User: The target is the TIR domain-containing protein from Dreissena polymorpha.

Target sequence: MFQYDAYLSYDDHETSLVVRTIHTKLEVDSNLRLNIRDRDFPLGDINALNIVEAISSSRKTILLLSRHSLKNKWCRFEINIAIIEAITTNRPVTVIVYVEDIPARFLPKEVSKLLQDSPVLDFPKDTDASQNAFWNSLKDCISR

Starting nanobody, numbered sequentially: EVQLVESGGGLVQAGGSLRLSCVASGIHLYISMSAWYRQPPGNERDWVATILNGEEYYADSVKGRFTVSRDNAKNTLYLQMNSLEPEDTATYYCWDNFGSIWGQGTLVTVSS

Backbone model:
Amino acid sequence: MFQYDAYLSYDDHETSLVVRTIHTKLEVDSNLRLNIRDRDFPLGDINALNIVEAISSSRKTILLLSRHSLKNKWCRFEINIAIIEAITTNRPVTVIVYVEDIPARFLPKEVSKLLQDSPVLDFPKDTDASQNAFWNSLKDCISR
Amino acid sequence: EVQLVESGGGLVQAGGSLRLSCVASGIHLYISMSAWYRQPPGNERDWVATILNGEEYYADSVKGRFTVSRDNAKNTLYLQMNSLEPEDTATYYCWDNFGSIWGQGTLVTVSS
Repeated sequence: MFQYDAYLSYDDHETSLVVRTIHTKLEVDSNLRLNIRDRDFPLGDINALNIVEAISSSRKTILLLSRHSLKNKWCRFEINIAIIEAITTNRPVTVIVYVEDIPARFLPKEVSKLLQDSPVLDFPKDTDASQNAFWNSLKDCISR
Repeated sequence: EVQLVESGGGLVQAGGSLRLSCVASGIHLYISMSAWYRQPPGNERDWVATILNGEEYYADSVKGRFTVSRDNAKNTLYLQMNSLEPEDTATYYCWDNFGSIWGQGTLVTVSS
């Protein structure tokens, strides 16, 4: 039904994490189909149309939250479009992944509301046990 | 039919160099995300390097020693491996996201 299993919303500061780790674990190792803007957007253009199409054609939108992404206008736009998609299609759309600790007082109200209705995962530190549990949980969240 | 064929592996002494090649047919590497992975004997496959939109990304264990590159005219992905260590011993695989395909691998053995 969906062209992609998940769209990744991230700030450029997280591109290395996406390329090194997330792409490998989800797409290469697990055969999930990801929409990664640096690869999959036409002409590489970040714009509203490409974002709306990416979110609407993806089963889930994974929000990689960092202090950088919360200040990024396009990441903030993606949050809002994902909220609208969930409402208009009556389906669970968002999966929230913290890539760093963010105190609750720094979260915009729209993110605080998403935390009530969305799966929330913390990206693992460098330990083997937390790594496997995280990836299994994330894959489960994407497949629902 | 889409194929990736790796070559350039072999036996080399620690400190030596090898250049791996991955020739693609049925796809154009220049419009895709391409990567090298390796599988050490008895272990799971590890990510080595990726080229995406002309940017190069490396695993920490190989950064500064390995260089990924692409020759669009020859539709070939390369991995230049310098200062090889015994821990680099593995079967090296080329991966490309167009069609989500793997090559057959090329064995690199680094002796101490």

All structures and binding outcomes here are computed predictions, not laboratory measurements.

Is the binder predicted to bind better or worse with aspartate in place of Asn97?

Expert: Worse, in the prediction. Asn97, in the binder's CDR3, rests against the target's Arg39. Aspartate adds a salt bridge to that arginine and a hydrogen bond to the target's His23, but brings its negative charge near the target's Glu27. The binder's Trp95 also loses contact with His23. These costs may outweigh the new bonds, and the starting design remains the current lead.

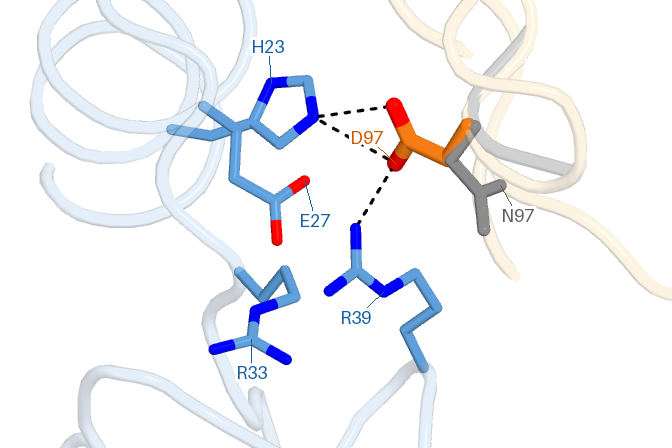
Aspartate (orange) in place of Asn97 (gray), with the target's His23, Glu27, Arg33 and Arg39 in blue. These views use one predicted model apiece and draw its polar contacts as dashes; a bond that most other predictions lack is treated as absent in the text.

User: Take arginine in place of Tyr57, lysine in place of Tyr58, leucine in place of Asn97 and arginine in place of Ser100. Is my colleague right that this design is predicted to bind more poorly than the current lead?

Expert: Yes, it is predicted to be far worse, with no reliable placement on the target, so the changes are dropped. In the lead, CDR2's Tyr57 covers the target's helical Thr15, Ser16 and Val19, while Tyr58 only grazes Arg20. Losing that aromatic cover may hurt, but no single change can be blamed.

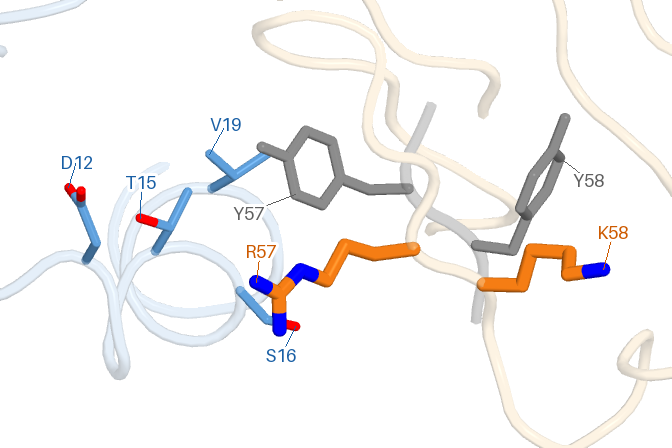
Arginine in place of Tyr57 and lysine in place of Tyr58, near the target's Thr15, Ser16 and Val19.

User: How does a design fare with isoleucine in place of Ser32, arginine in place of Asn53, aspartate in place of Asn97 and arginine in place of Ser100?

Expert: Far better, by prediction, and it becomes the current lead. In CDR1, Ile32 reaches the target's Arg39, where serine had no stable contact. In CDR2, Asn53 hydrogen bonds to the backbone of the target's Asp38, and the longer arginine extends this to the backbone of Arg39 and Phe41.

Position 100, in CDR3, previously had no lasting partner. Arg100 forms a salt bridge with the target's Glu27, hydrogen bonds to loop residues Asn31 and Leu32, and lies against Arg33 despite their like charges. Asp97 again bonds to His23 and Arg39, and Arg100 may offset its repulsion from Glu27. The binder's Met33 loses the target's Val19 and Trp95 loses His23, yet the changes succeed as a group.

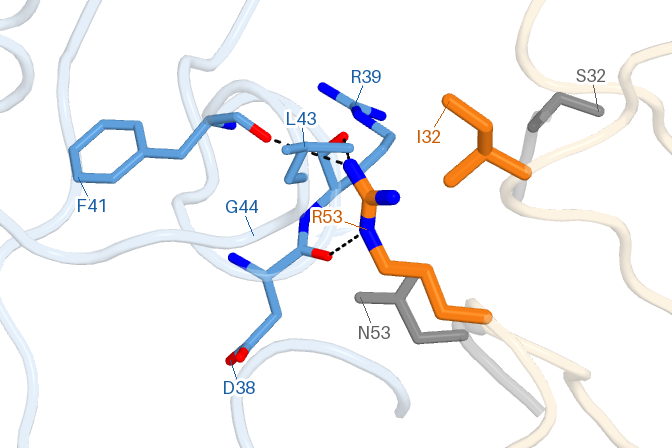
Arginine in place of Asn53 and isoleucine in place of Ser32, with the target's Asp38, Arg39, Phe41 and Leu43.

User: Would lysine in place of Leu52 make this binder worse or better?

Expert: Far worse, the prediction says, with no dependable binding arrangement, so leucine stays. This CDR2 residue nestles against the target's Asp38 and Arg39. Lysine could in principle pair with the aspartate, but it probably fits less snugly and puts positive charge beside the arginine.

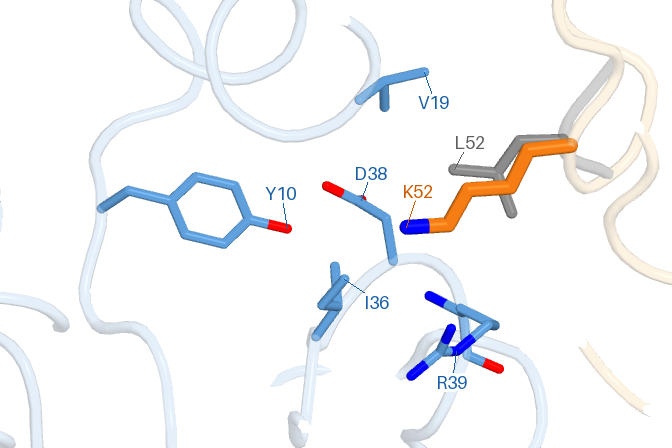
Lysine in place of Leu52, overlaid on the lead's pose near the target's Val19, Asp38 and Arg39.

User: Is computed binding better or worse with aspartate in place of Arg53 and asparagine in place of Trp95?

Expert: Much worse, apparently: the modelled complex is too uncertain to interpret, and neither change is kept. Aspartate probably cannot replace Arg53's backbone bonds, since its charged side chain does not donate hydrogen bonds. Asparagine removes the large CDR3 ring that covers the target's Val28. Either loss could matter.

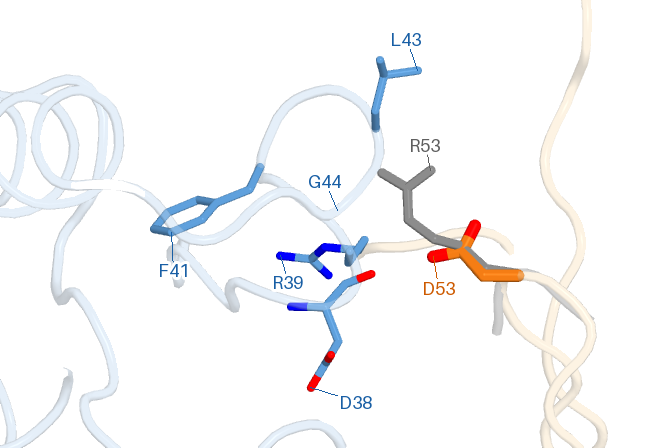
Aspartate in place of Arg53, overlaid on the lead's pose beside the target's Asp38, Arg39 and Phe41.

User: Is it true that tryptophan in place of Met33 is expected to weaken binding?

Expert: No, predicted binding is stronger, and this becomes the current lead. Met33, in CDR1, touches the target's His23 and Arg39. Tryptophan keeps both and also reaches Val19 and Ile36, suggesting that its broad ring fills a partly hydrophobic space more completely. The gain comes even though the binder's Arg100 gives up its contact with the target's Arg33 and its bond to the Asn31 backbone.

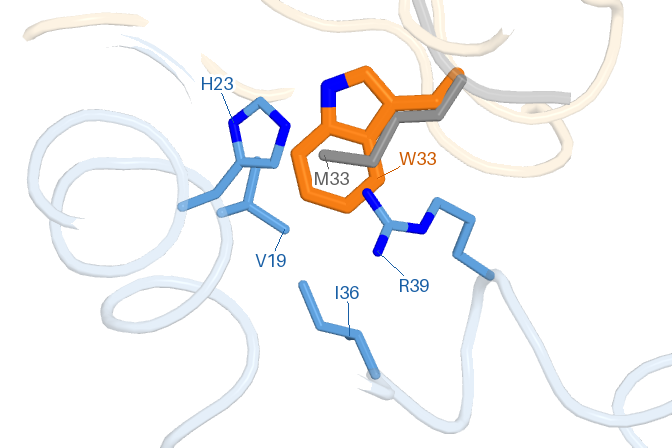
Tryptophan in place of Met33, among the target's Val19, His23, Ile36 and Arg39.

User: How does the design with glutamine in place of Leu29 and asparagine in place of Gly99 compare?

Expert: It fares better in the prediction, and both changes join the current lead. Neither position 29 in CDR1 nor position 99 in CDR3 holds a consistent contact with the target, before or after, so the contacts do not explain the gain.

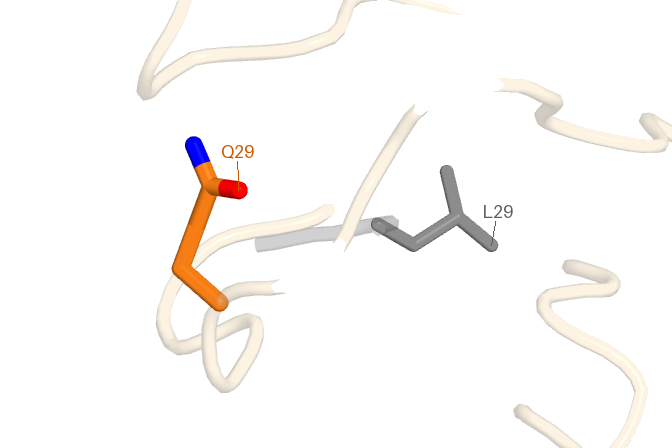
Glutamine in place of Leu29, with the earlier binder overlaid on the new pose and no target residue close enough to show.

User: Hypothetically, would threonine in place of Tyr57 and asparagine in place of Arg100 help or hurt?

Expert: They are predicted to hurt badly, leaving no trustworthy pose, and the lead stands. Threonine is probably too small to span the target's Thr15, Ser16 and Val19 as tyrosine does. Neutral asparagine cannot form the salt bridge with Glu27 and has less reach toward Asn31 and Leu32. The two effects cannot be separated.

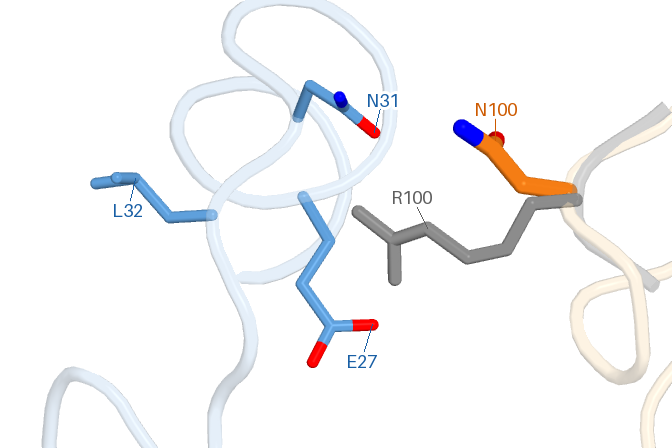
Asparagine in place of Arg100, overlaid on the lead's pose near the target's Glu27, Asn31 and Leu32.

User: Is it predicted to bind better or worse with phenylalanine in place of Leu52, threonine in place of Arg53, threonine in place of Tyr58 and leucine in place of Arg100?

Expert: Far worse, as modelled, so none is adopted. Phe52 keeps leucine's partners and adds the target's Thr15 and Val19, although the binder's Tyr57 loses Thr15. Thr58 gains a backbone hydrogen bond to the target's Arg20. But Thr53 only skims Asp38 and Leu100 only brushes Arg33, so the arginines' hydrogen bonds and the Glu27 salt bridge disappear. The new contacts seemingly cannot compensate.

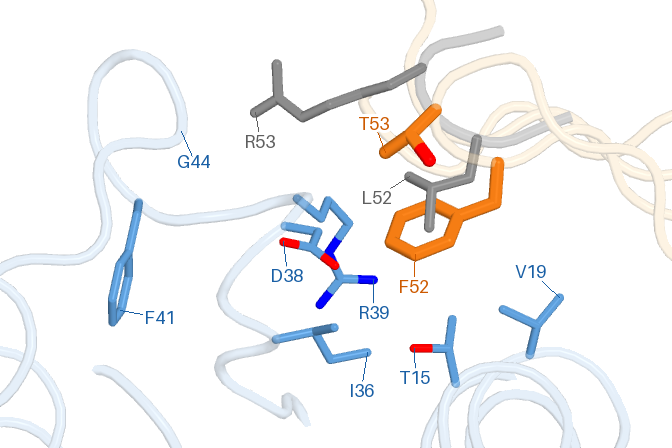
Phenylalanine in place of Leu52 and threonine in place of Arg53, with the target's Thr15, Val19, Asp38, Arg39 and Phe41.

User: My colleague thinks predicted binding is poorer with histidine in place of Leu52 and methionine in place of Tyr57. Is that so?

Expert: Yes, the prediction is far poorer and settles on no convincing complex, so the lead is unchanged. Histidine is more polar than the leucine lying against the target's Asp38 and Arg39, and flexible methionine lacks tyrosine's flat face for the helix around Val19. Either could loosen CDR2's fit.

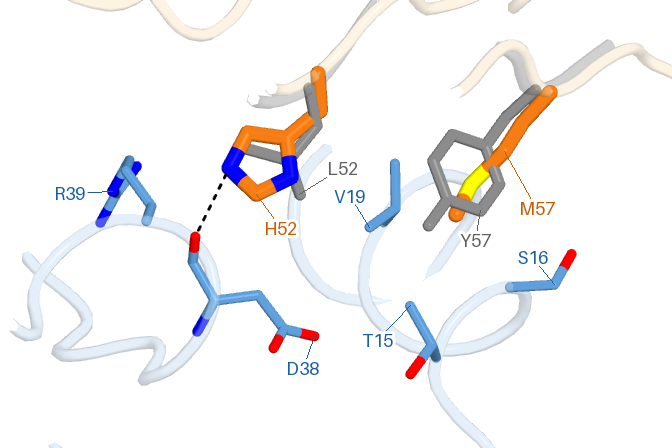
Methionine in place of Tyr57 and histidine in place of Leu52, near the target's Thr15, Ser16, Val19, Asp38 and Arg39.

User: How does arginine in place of Trp33, together with isoleucine in place of Tyr57, fare?

Expert: Far worse in the modelling, where its position on the target is unresolved, and both are discarded. Arginine would put positive charge by the target's Arg39 and hydrophobic Val19 and Ile36. Isoleucine is hydrophobic but shorter than tyrosine. Removing both rings from around Val19 is a plausible cause.

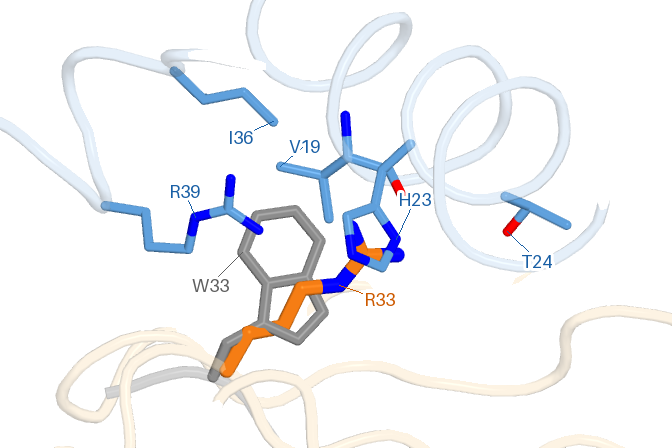
Arginine in place of Trp33, overlaid on the lead's pose among the target's Val19, His23, Ile36 and Arg39.

User: Would valine in place of Trp33, aspartate in place of Leu52, arginine in place of Tyr58 and methionine in place of Trp95 make it worse or better?

Expert: Much worse, by prediction, with no credible docking, so the lead stays. Both tryptophans shrink, probably covering less of the target's Val19, His23 and Val28, while Asp52 would sit beside the like-charged Asp38. Tyr58 has no regular contact to lose. Which change matters most is unclear.

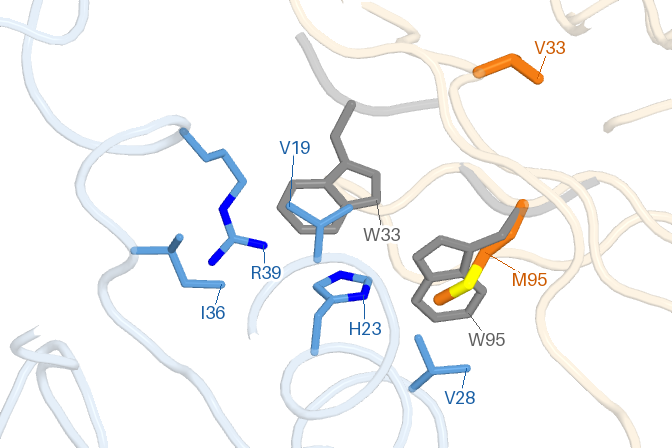
Valine in place of Trp33 and methionine in place of Trp95, overlaid on the lead's pose near the target's Val19, His23, Val28 and Ile36.

User: Better or worse with aspartate in place of Ile32 and glutamine in place of Trp33?

Expert: Far worse, according to the prediction, and neither is retained. Despite its opposite charge, Asp32 hardly meets the target's Arg39, which isoleucine leans on. Gln33 keeps the target's His23 and Arg39 but loses Val19 and Ile36. The binder's Arg53 gains side contact with Arg39, apparently too little to replace the hydrophobic packing.

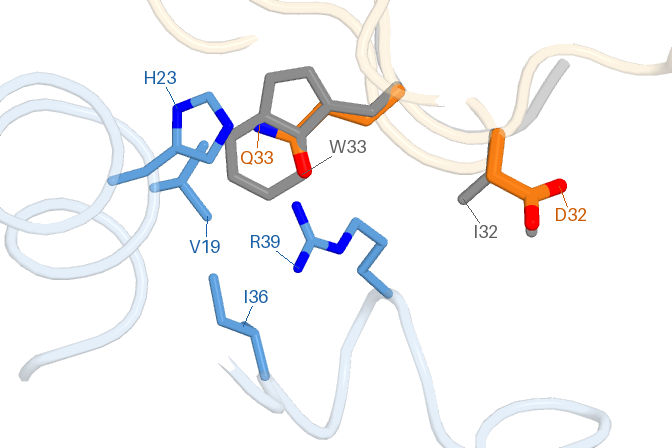
Glutamine in place of Trp33 and aspartate in place of Ile32, with the target's Val19, His23, Ile36 and Arg39.

User: Is it true that the design with asparagine in place of Thr50 is predicted to bind more poorly than the current lead?

Expert: Yes, predicted binding is weaker, so threonine stays. Thr50, in CDR2, sits against the target's Val19. Asparagine keeps that contact and adds a hydrogen bond to the valine's backbone, so the contacts alone do not explain the decline. Burying a more polar amide there may cost more than the bond returns.

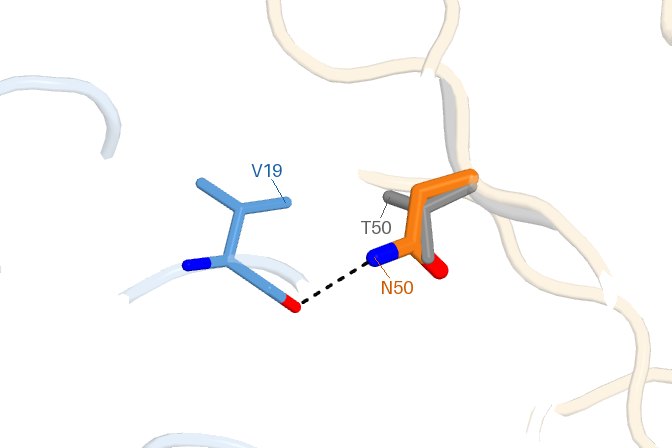
Asparagine in place of Thr50, beside the target's Val19.

User: How does the design with asparagine in place of Leu52 and histidine in place of Tyr57 fare?

Expert: It is predicted to fare worse, and the lead holds. Asn52 trades leucine's packing against the target's Asp38 and Arg39 for a hydrogen bond to the Asp38 backbone. His57 keeps Val19 but loses Thr15 and Ser16, and the binder's Ile32 slips off Arg39. Again, a new hydrogen bond seems not to repay lost packing.

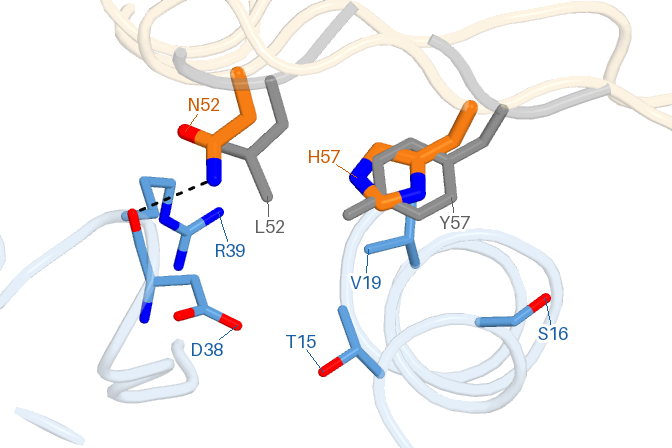
Histidine in place of Tyr57 and asparagine in place of Leu52, with the target's Thr15, Ser16, Val19, Asp38 and Arg39.

User: Would leucine in place of Trp33, histidine in place of Tyr58, asparagine in place of Asp97 and lysine in place of Arg100 make it worse or better?

Expert: Far worse, the prediction indicates, with no well-defined pose, so these are dropped. Leucine offers less surface than tryptophan, and asparagine cannot form a salt bridge with the target's Arg39. Lysine keeps the positive charge but lacks arginine's broad hydrogen-bonding head for Glu27, Asn31 and Leu32. Position 58 has no steady partner in the lead. Any combination of these changes could be responsible.

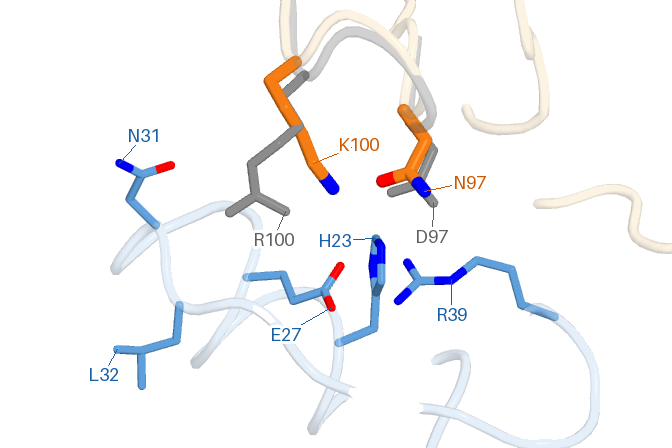
Lysine in place of Arg100 and asparagine in place of Asp97, overlaid on the lead's pose near the target's His23, Glu27, Asn31, Leu32 and Arg39.

User: Which design is best overall?

Expert: The one carrying Gln29, Ile32, Trp33, Arg53, Asp97, Asn99 and Arg100. It is predicted to bind far better than the start, with a confidently modelled interface.

Its sequence: EVQLVESGGGLVQAGGSLRLSCVASGIHQYIIWSAWYRQPPGNERDWVATILRGEEYYADSVKGRFTVSRDNAKNTLYLQMNSLEPEDTATYYCWDDFNRIWGQGTLVTVSS

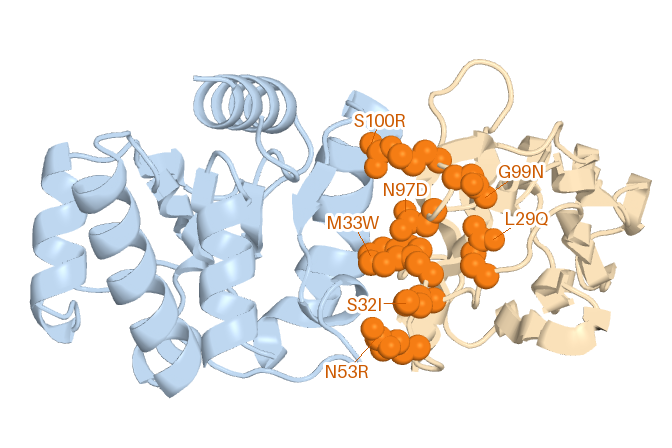
The whole final complex, with the target pale blue, the binder pale orange and the changed side chains as orange spheres.

User: What does this target want from a binder?

Expert: The predictions favor broad, largely hydrophobic packing around the target's Val19, His23 and Arg39. The clearest evidence is for a large aromatic at binder position 33, leucine rather than lysine at 52, and threonine rather than asparagine at 50. Ile32, Tyr57 and Trp95 extend the packing, though they change only in combinations.

They also favor long hydrogen-bond donors: Arg53 for the target's backbone at Asp38, Arg39 and Phe41, and Arg100 for Glu27, Asn31 and Leu32. Asp97 bonds to the target's His23 and Arg39, but is unfavorable when introduced alone and may need Arg100 nearby.

The binder's framework contributes too, though these positions are never varied: Trp47 and Asp60 meet the target's Arg20, Tyr37 meets Thr24 and Val28, and Trp102 meets Val28. Gln29 and Asn99 help as a pair, for reasons unknown.

The predictions argue against shrinking the aromatic contacts, replacing the two arginines, putting charged or more polar groups into the hydrophobic patch, and trading snug packing for an extra hydrogen bond.